# Side-chain replacements in a minibinder against a GST N-terminal domain protein

The target was a GST N-terminal domain-containing protein from Gammaproteobacteria.

Target sequence: MLHWLTSLISKPLRRDPARQRQVDQETSRLALYQFPLCPFCIKVNRVIRKLNLKIEQRNAASDPNWADELQQLGGKLQTPCLKIEQKDGDRWLYESDDIIRYLRQRFATSRDLSKDHIA

The starting design was a helical minibinder of 71 residues.

Starting sequence: MERSRGLSAEEIIEIFRKAARSRSRSSRRYYQAATEAFVNYIRENGPGSEDARRARRAYRIVNIIMLLRLD

Folding the sequences together gives this model.
């Protein structure tokens, strides 16, 4: 419990600029459907901040268009849900732990983490 | 028969209370059900009524409780 509070104030990872530009291009194809203050959404957003990711936030509690998309295209009105834009259609990834695993697997590689040791 | 299938604010608040009283997987299921019903309530009725504000307060309280349970 207490460690999530400290991760809200911890510094996001820093990448070399070329890698960060590549990451930002890739995350521009992602959107997080979320309800503000939902603890599972906060858990995902903590990881997004720590990994220094720019992911569009879609508030499905206040915007009925996002709620409709999530329900009809994603399949259920449940958050968090990560929409992943793909060539053959969008992937709708539910469950906070699965979203976190996906983000770490894709954006917390050894290349991303090696710069944490350079001042 | 074409009747709204939305829950009342009182029903939503009671499901949030069940989420707060329950543990583990049951708490998550009640929370998901209450949150979906709450969002649908706001979509149908708007956010401005006293009932909507009461349901939103229950939502906020349960969010804090659930947040304190996370690792």
């Amino acid at each position: 419990m207490l460690h999530w509070l400290t991760s809200l104030i911890s510094k996001p990872l820093r990448r070399d600029p070329a890698r960060q530009r590549q990451v930002d291009q890739e995350t521009s194809r992602l959107a997080l459907y979320q309800f503000p203050l939902c603890p599972f959404c906060i858990k995902v957003n903590r990881v997004i901040r720590k990994l220094n990711l720019k992911i569009e936030q879609r508030n499905a509690a206040s915007d009925p268009n996002w709620a409709d998309e999530l329900q009809q295209l994603g399949g259920k009105l449940q958050t968090p849900c990560l929409k992943i834009e793909q060539k053959d259609g969008d992937r709708w990834l539910y469950e906070s732990d699965d979203i976190i695993r996906y983000l770490r697997q894709r954006f917390a590689t050894s290349r991303d983490l090696s710069k944490d040791h350079i001042a | 028969m074409e009747r709204s299938r939305g829950l009342s604010a009182e029903e939503i608040i009671e499901i949030f209370r069940k989420a707060a009283r329950s543990r583990s997987r049951s708490s998550r299921r009640y929370y998901q059900a209450a949150t979906e019903a709450f969002v649908n309530y706001i979509r149908e009725n708007g956010p401005g009524s006293e009932d909507a504000r009461r349901a939103r307060r229950a939502y906020r309280i349960v969010n804090i409780i659930m947040l304190l349970r996370l690792d």

The target's site centred on a largely nonpolar stretch from Phe35 to Phe40, with Leu77, Gln78 and the acidic Asp68 and Glu95 around it. The binder faced it with its second and third helices.

All structures and binding outcomes here came from computed predictions, not measurements. Each trial made replacements in the incumbent, the best binder so far, and was compared with it.

## Trial 1: p.Tyr31Phe

Binder Tyr31, in helix 2, lay against target Cys38 and Phe40. The predicted effect of p.Tyr31Phe on binding was strongly negative. The variant could not be placed reliably on the target. Phenylalanine lacks only the hydroxyl, so that group probably mattered, although no partner for it was identified.

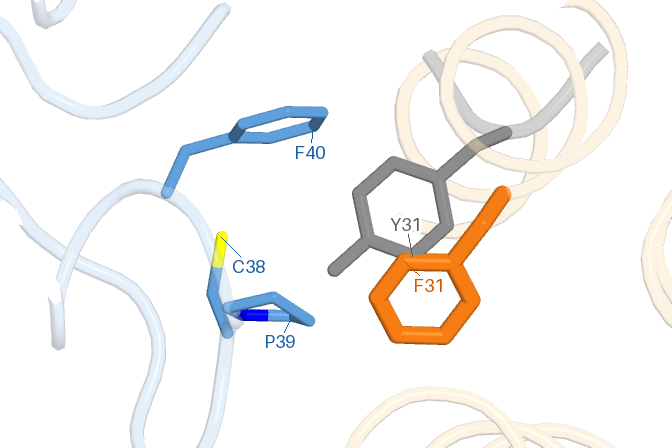
The p.Tyr31Phe replacement beside target Cys38, Pro39 and Phe40, with the old side chain gray, the new one orange and target residues blue. These views use one predicted model apiece and draw its polar contacts as dashes; the description keeps to bonds found in a majority of the models.

## Trial 2: p.Tyr59Gly + p.Asp71Ser

Binder Tyr59, in helix 3, hydrogen-bonded to the backbone of target Pro36, while the terminal Asp71 grazed target Arg46. This variant was expected to bind less tightly than the incumbent. Neither new residue kept a lasting target contact. The lost hydrogen bond was a plausible cause, but the replacements were not separated.

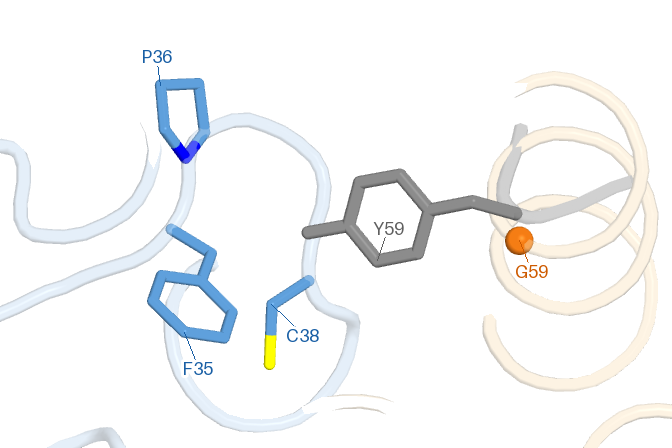
The p.Tyr59Gly replacement near target Phe35, Pro36 and Cys38.

## Trial 3: p.Asn63Ser

Binder Asn63, in helix 3, rested against target Leu37 and Pro39. There was reason to expect that p.Asn63Ser made binding stronger, and it was carried forward. Serine kept only the Leu37 contact. A smaller side chain may have fitted this nonpolar surface better than a polar amide, which is costly to bury.

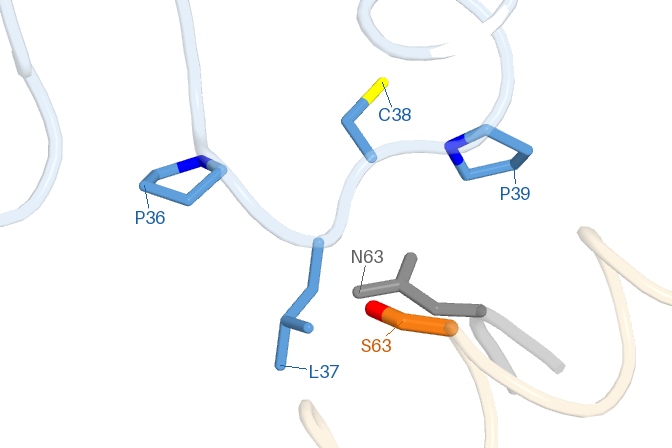
The p.Asn63Ser replacement beside target Pro36, Leu37, Cys38 and Pro39.

## Trial 4: p.Arg5His

Binder Arg5, in the N-terminal loop, had no persistent target contact. According to the prediction, p.Arg5His bound about as well as the incumbent, which stayed. Histidine merely brushed target Gln71, apparently too lightly to matter.

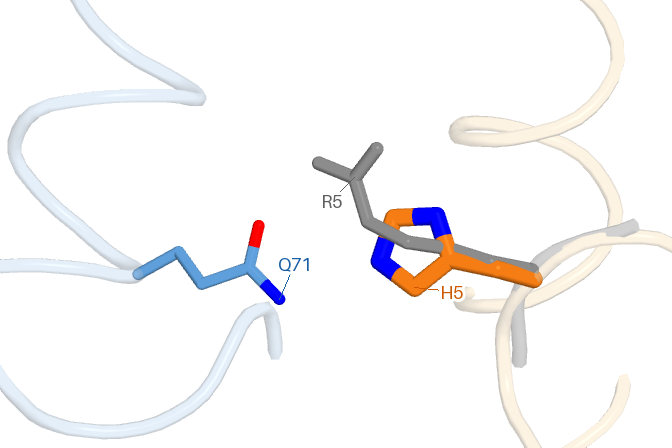
The p.Arg5His replacement near target Gln71.

## Trial 5: p.Arg28Lys

Binder Arg28, in helix 2, leaned on target Phe40. Grafting p.Arg28Lys onto the incumbent improved its predicted grip, and the variant took its place. Lysine kept the Phe40 contact and added a salt bridge to target Glu95. Both residues are positive, so the gain probably came from where the charge sat.

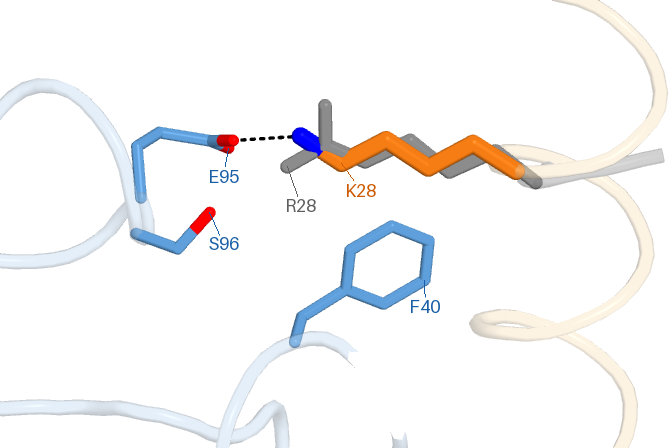
The p.Arg28Lys replacement beside target Phe40, Glu95 and Ser96.

## Trial 6: p.Phe16Leu

Binder Phe16, in helix 1, did not engage the target. The modelled effect of p.Phe16Leu on binding was strongly negative. Leucine did not engage it either, but binder Val39 lost target Ala61 and binder Arg43 lost target Ala67. The ring may have supported the fold that positioned helix 2.

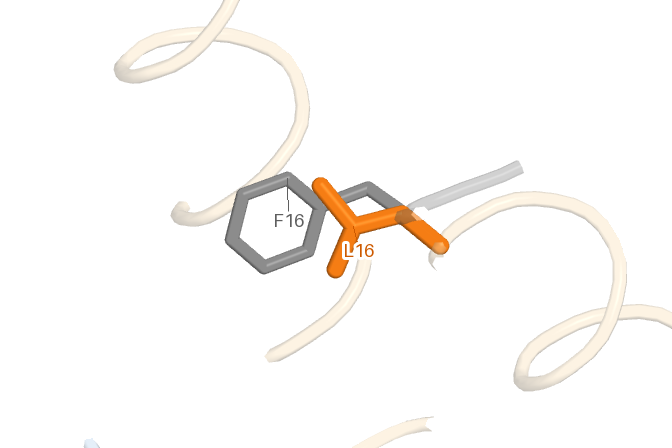
The p.Phe16Leu replacement, with no target residue close enough to draw.

## Trial 7: p.Tyr59Arg

In this incumbent, binder Tyr59 lay against target Leu37. Taken alone, p.Tyr59Arg was predicted to bind less tightly. Arginine hydrogen-bonded to the backbone of target Pro36, as binder Gln32 now did to that of target Thr79. However, the contacts with target Ala61 and Ala67 disappeared. Hydrogen bonding apparently could not replace the fit of the aromatic ring.

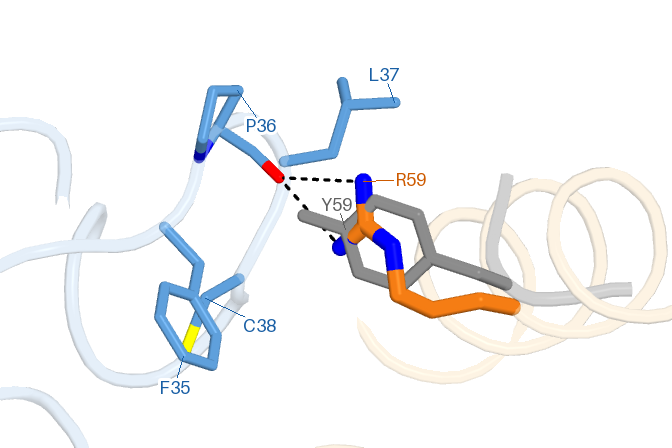
The p.Tyr59Arg replacement beside target Phe35, Pro36, Leu37 and Cys38.

## Trial 8: p.Glu36Gln + p.Arg60Glu

Binder Glu36, in helix 2, touched target Leu77, and binder Arg60, in helix 3, touched target Leu37. The calculation gave reason to expect that the pair made binding weaker. Both contacts survived, and binder Arg43 settled against target Asp68. The contacts did not explain the decline, and neither replacement could be singled out.

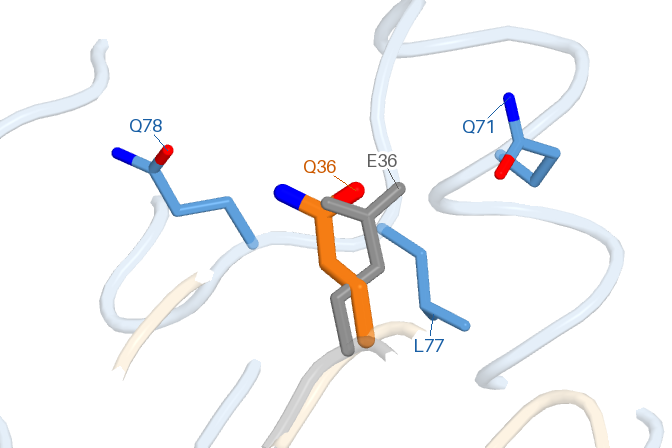
The p.Glu36Gln replacement near target Gln71, Leu77 and Gln78.

## Trial 9: p.Gln32His + p.Glu36Ala

In helix 2, binder Gln32 met target Gln78, and binder Glu36 met target Leu77. According to the prediction, this variant bound better, and it became the incumbent. Histidine reached target Phe40 as well as Gln78, while alanine retained Leu77. Either the added ring contact or the removal of a charge beside leucine could have helped.

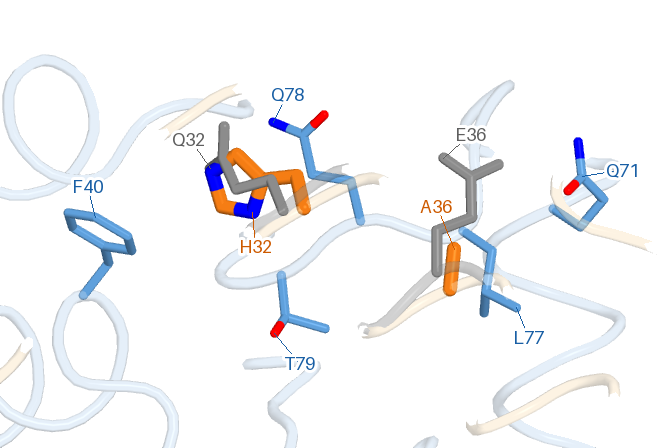
The p.Gln32His + p.Glu36Ala replacements among target Phe40, Leu77, Gln78 and Thr79.

## Trial 10: p.Asp71Gln

Binder Asp71 made only glancing contact with target Arg46. Introducing p.Asp71Gln left the predicted grip essentially unchanged, and it was not kept. Glutamine found no stable partner, suggesting that the terminal side-chain charge contributed little.

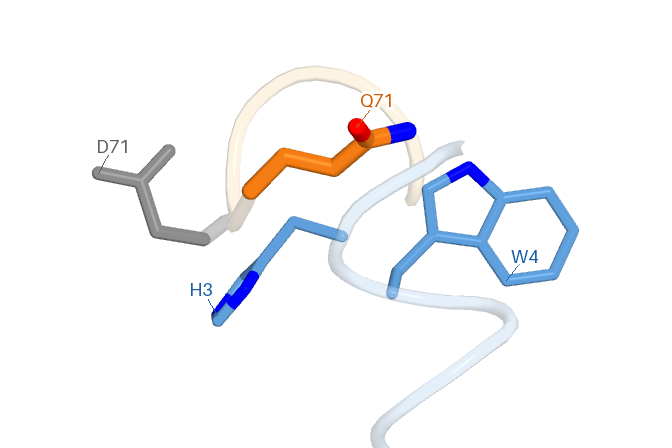
The p.Asp71Gln replacement near target His3 and Trp4.

## Trial 11: p.Leu67Phe

Binder Leu67, in helix 3, sat against target Pro39 and Ile42. The computed effect of p.Leu67Phe on binding was neutral, so leucine stayed. Phenylalanine additionally reached target Trp4 and Arg46, and binder Leu70 gained target Phe40. The position seemed to have room for a larger hydrophobic group without rewarding it.

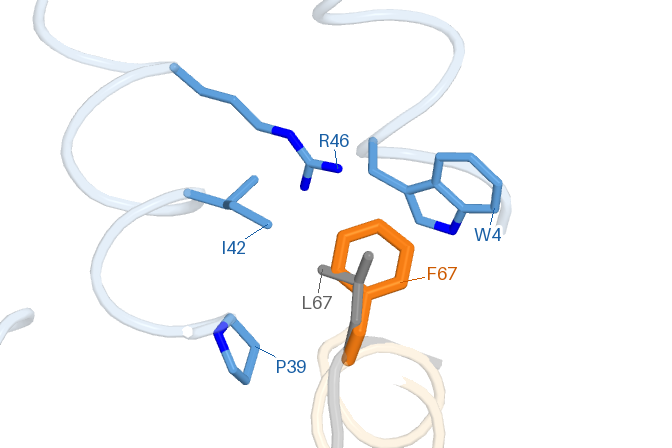
The p.Leu67Phe replacement among target Trp4, Pro39, Ile42 and Arg46.

## Trial 12: p.Arg3Pro + p.Asp71Gln

Binder Arg3, in the N-terminal loop, had no regular target partner, and Asp71 skimmed target Arg46. This variant was expected to bind about as tightly as the incumbent, which remained. Proline stayed out of the interface and glutamine only skimmed Arg46, consistent with both ends being peripheral.

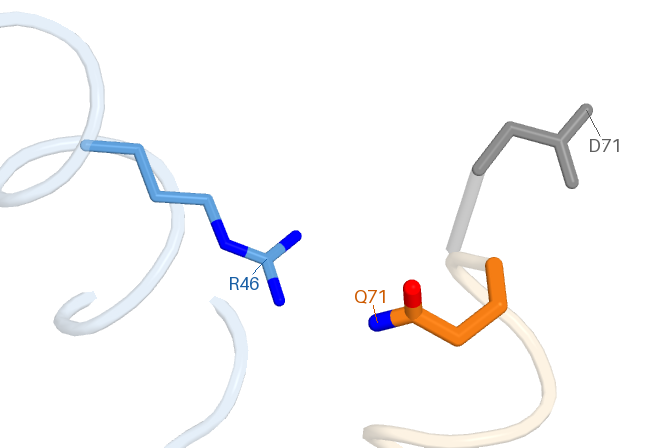
The p.Asp71Gln replacement near target Arg46.

## Trial 13: p.Lys28Leu

Binder Lys28 touched target Phe40 and formed a salt bridge with target Glu95. There was reason to expect that p.Lys28Leu made binding much weaker. Leucine kept Phe40, which binder Leu70 also reached, but the salt bridge vanished and binder Tyr31 lost target Cys38. Nonpolar contact alone seemed insufficient here.

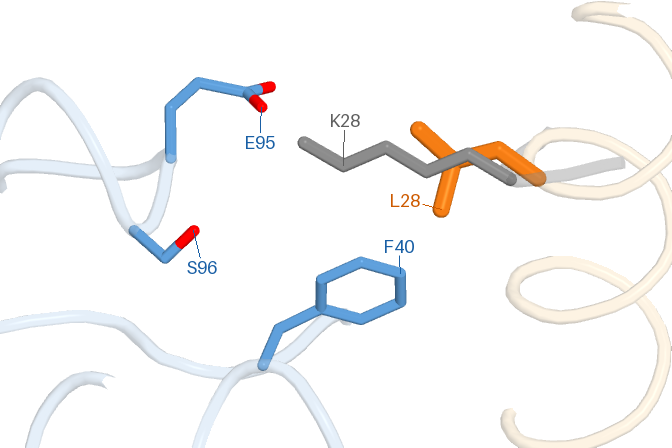
The p.Lys28Leu replacement beside target Phe40, Glu95 and Ser96.

## Trial 14: p.Ala34Gly

Binder Ala34, in helix 2, made no sustained target contact. According to the prediction, p.Ala34Gly bound much like the incumbent, and it was set aside. Glycine made none either, though binder Leu70 gained target Phe40. Glycine usually destabilizes helices, but seemed tolerated here.

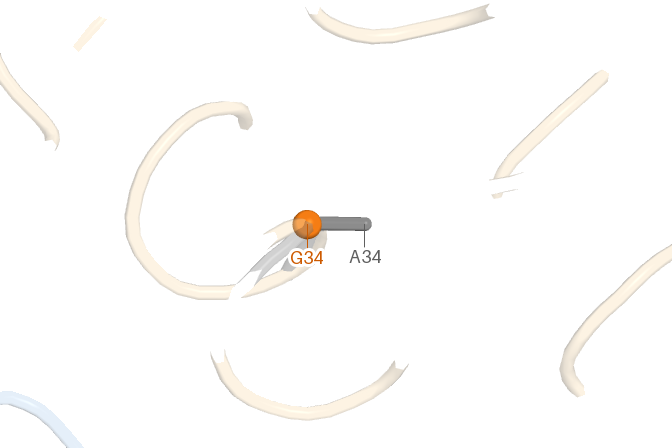
The p.Ala34Gly replacement, with no target residue close enough to draw.

## Trial 15: p.Ala36Tyr

Binder Ala36 rested on target Leu77. Grafting p.Ala36Tyr onto the incumbent greatly loosened its predicted grip. Tyrosine still touched Leu77, but binder Arg43 lost target Ala67 and binder Tyr59 lost its hydrogen bond to target Pro36. The bulky ring probably pushed the binder out of position.

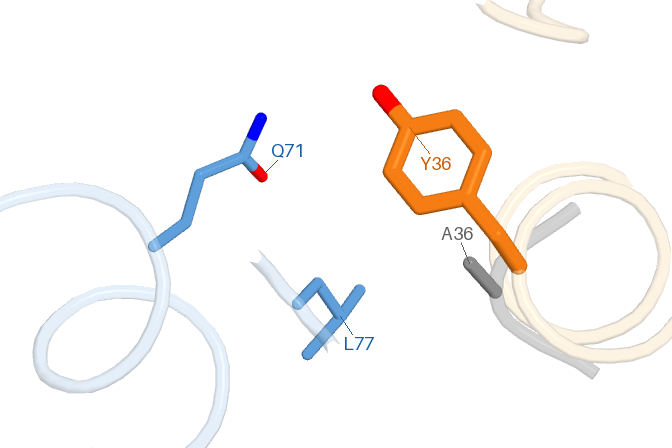
The p.Ala36Tyr replacement beside target Gln71 and Leu77.

## Trial 16: p.Ala37Gly

Binder Ala37, in helix 2, lay outside the interface. The predicted effect of p.Ala37Gly on binding was neutral, and alanine was retained. Glycine also stayed clear of the target, so the methyl group appeared dispensable.

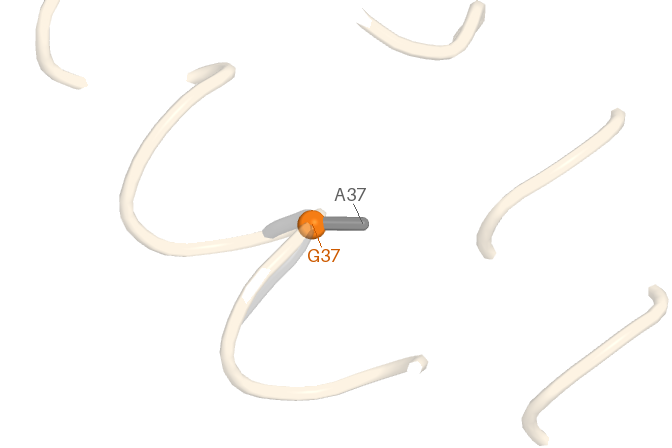
The p.Ala37Gly replacement, with no target residue close enough to draw.

## Trial 17: p.Glu2Asn

Binder Glu2, in the N-terminal loop, had no consistent target contact. Taken alone, p.Glu2Asn was expected to bind about as tightly as the incumbent, which stood. Asparagine likewise found no partner. Binder Leu70 again reached target Phe40, without apparent benefit.

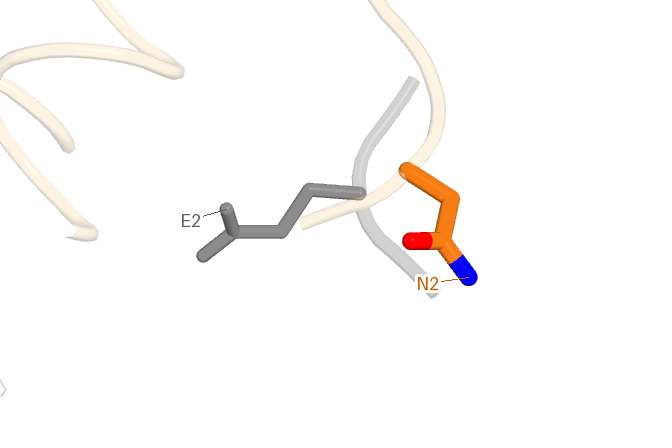
The p.Glu2Asn replacement, with no target residue close enough to draw.

## Trial 18: p.Arg60Lys

Binder Arg60 lay along target Leu37. There was reason to expect that p.Arg60Lys made binding neither stronger nor weaker, so arginine stayed. Lysine preserved the contact, and binder Leu70 picked up target Phe40. Either long, positive side chain apparently served.

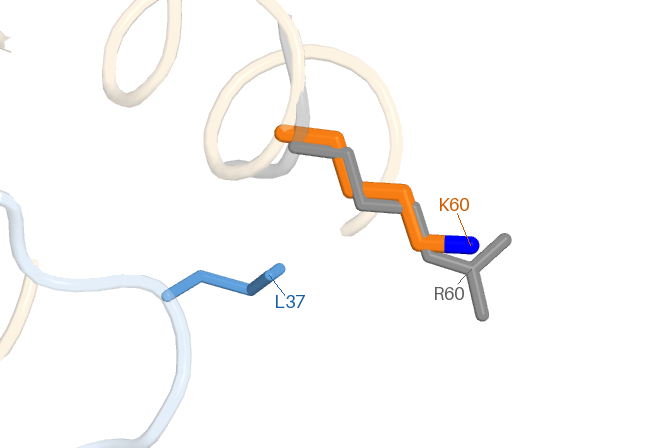
The p.Arg60Lys replacement beside target Leu37.

## Trial 19: p.Lys28Arg + p.Tyr31Met

Binder Lys28 engaged target Phe40 and Glu95, while binder Tyr31 covered target Cys38, Pro39 and Phe40. According to the prediction, this variant bound far worse than the incumbent. Both new residues touched only Phe40, and binder Arg60 lost target Leu37. Earlier trials had favored lysine and tyrosine at these positions, so both replacements may have contributed.

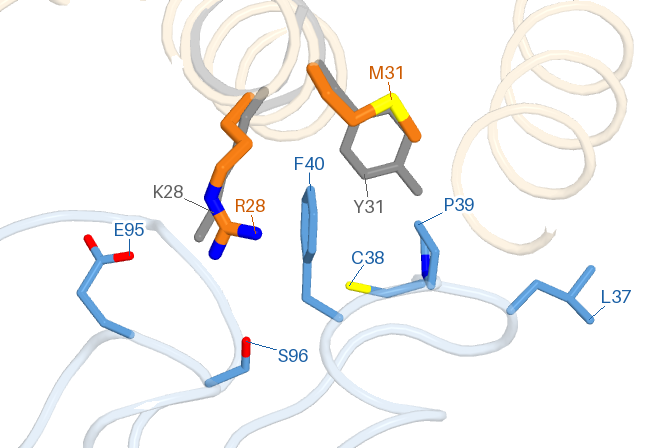
The p.Lys28Arg + p.Tyr31Met replacements near target Cys38, Pro39, Phe40 and Glu95.

## The final design

The best design came from trial 9 and carried p.Arg28Lys + p.Gln32His + p.Glu36Ala + p.Asn63Ser. It was predicted to bind far better than the starting design, with a confidently modelled interface.

Final sequence: MERSRGLSAEEIIEIFRKAARSRSRSSKRYYHAATAAFVNYIRENGPGSEDARRARRAYRIVSIIMLLRLD

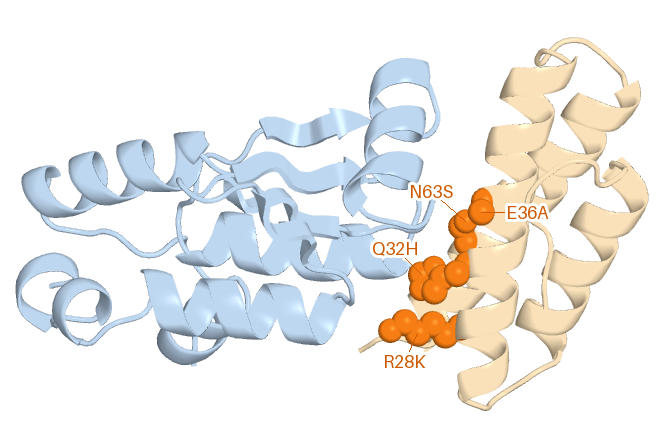
The final complex, with the target pale blue, the binder pale orange and the side chains that differ from the start as orange spheres.

## What the predictions favored for this target

On binder helix 2, the predictions favored lysine at 28, pairing with target Glu95, and tyrosine at 31, covering target Cys38 to Phe40. Histidine at 32 and alanine at 36, facing target Gln78 and Leu77, were favored as a pair. Binder Thr35 and Val39 contacted target Phe35, and binder Arg43 formed a salt bridge with target Asp68, though none was varied.

On helix 3, they favored tyrosine at 59 by target Pro36 and Leu37, a small serine at 63, and either arginine or lysine at 60. Nonpolar binder residues at 66, 67 and 70 surrounded target Pro39, with leucine or phenylalanine acceptable at 67.

The changes to avoid were removing the charge at binder position 28, replacing either interface tyrosine, putting a bulky ring at 36 and shrinking Phe16, even though it lay away from the target. Changes confined to the chain ends offered no predicted gain, and extra contacts alone did not guarantee one.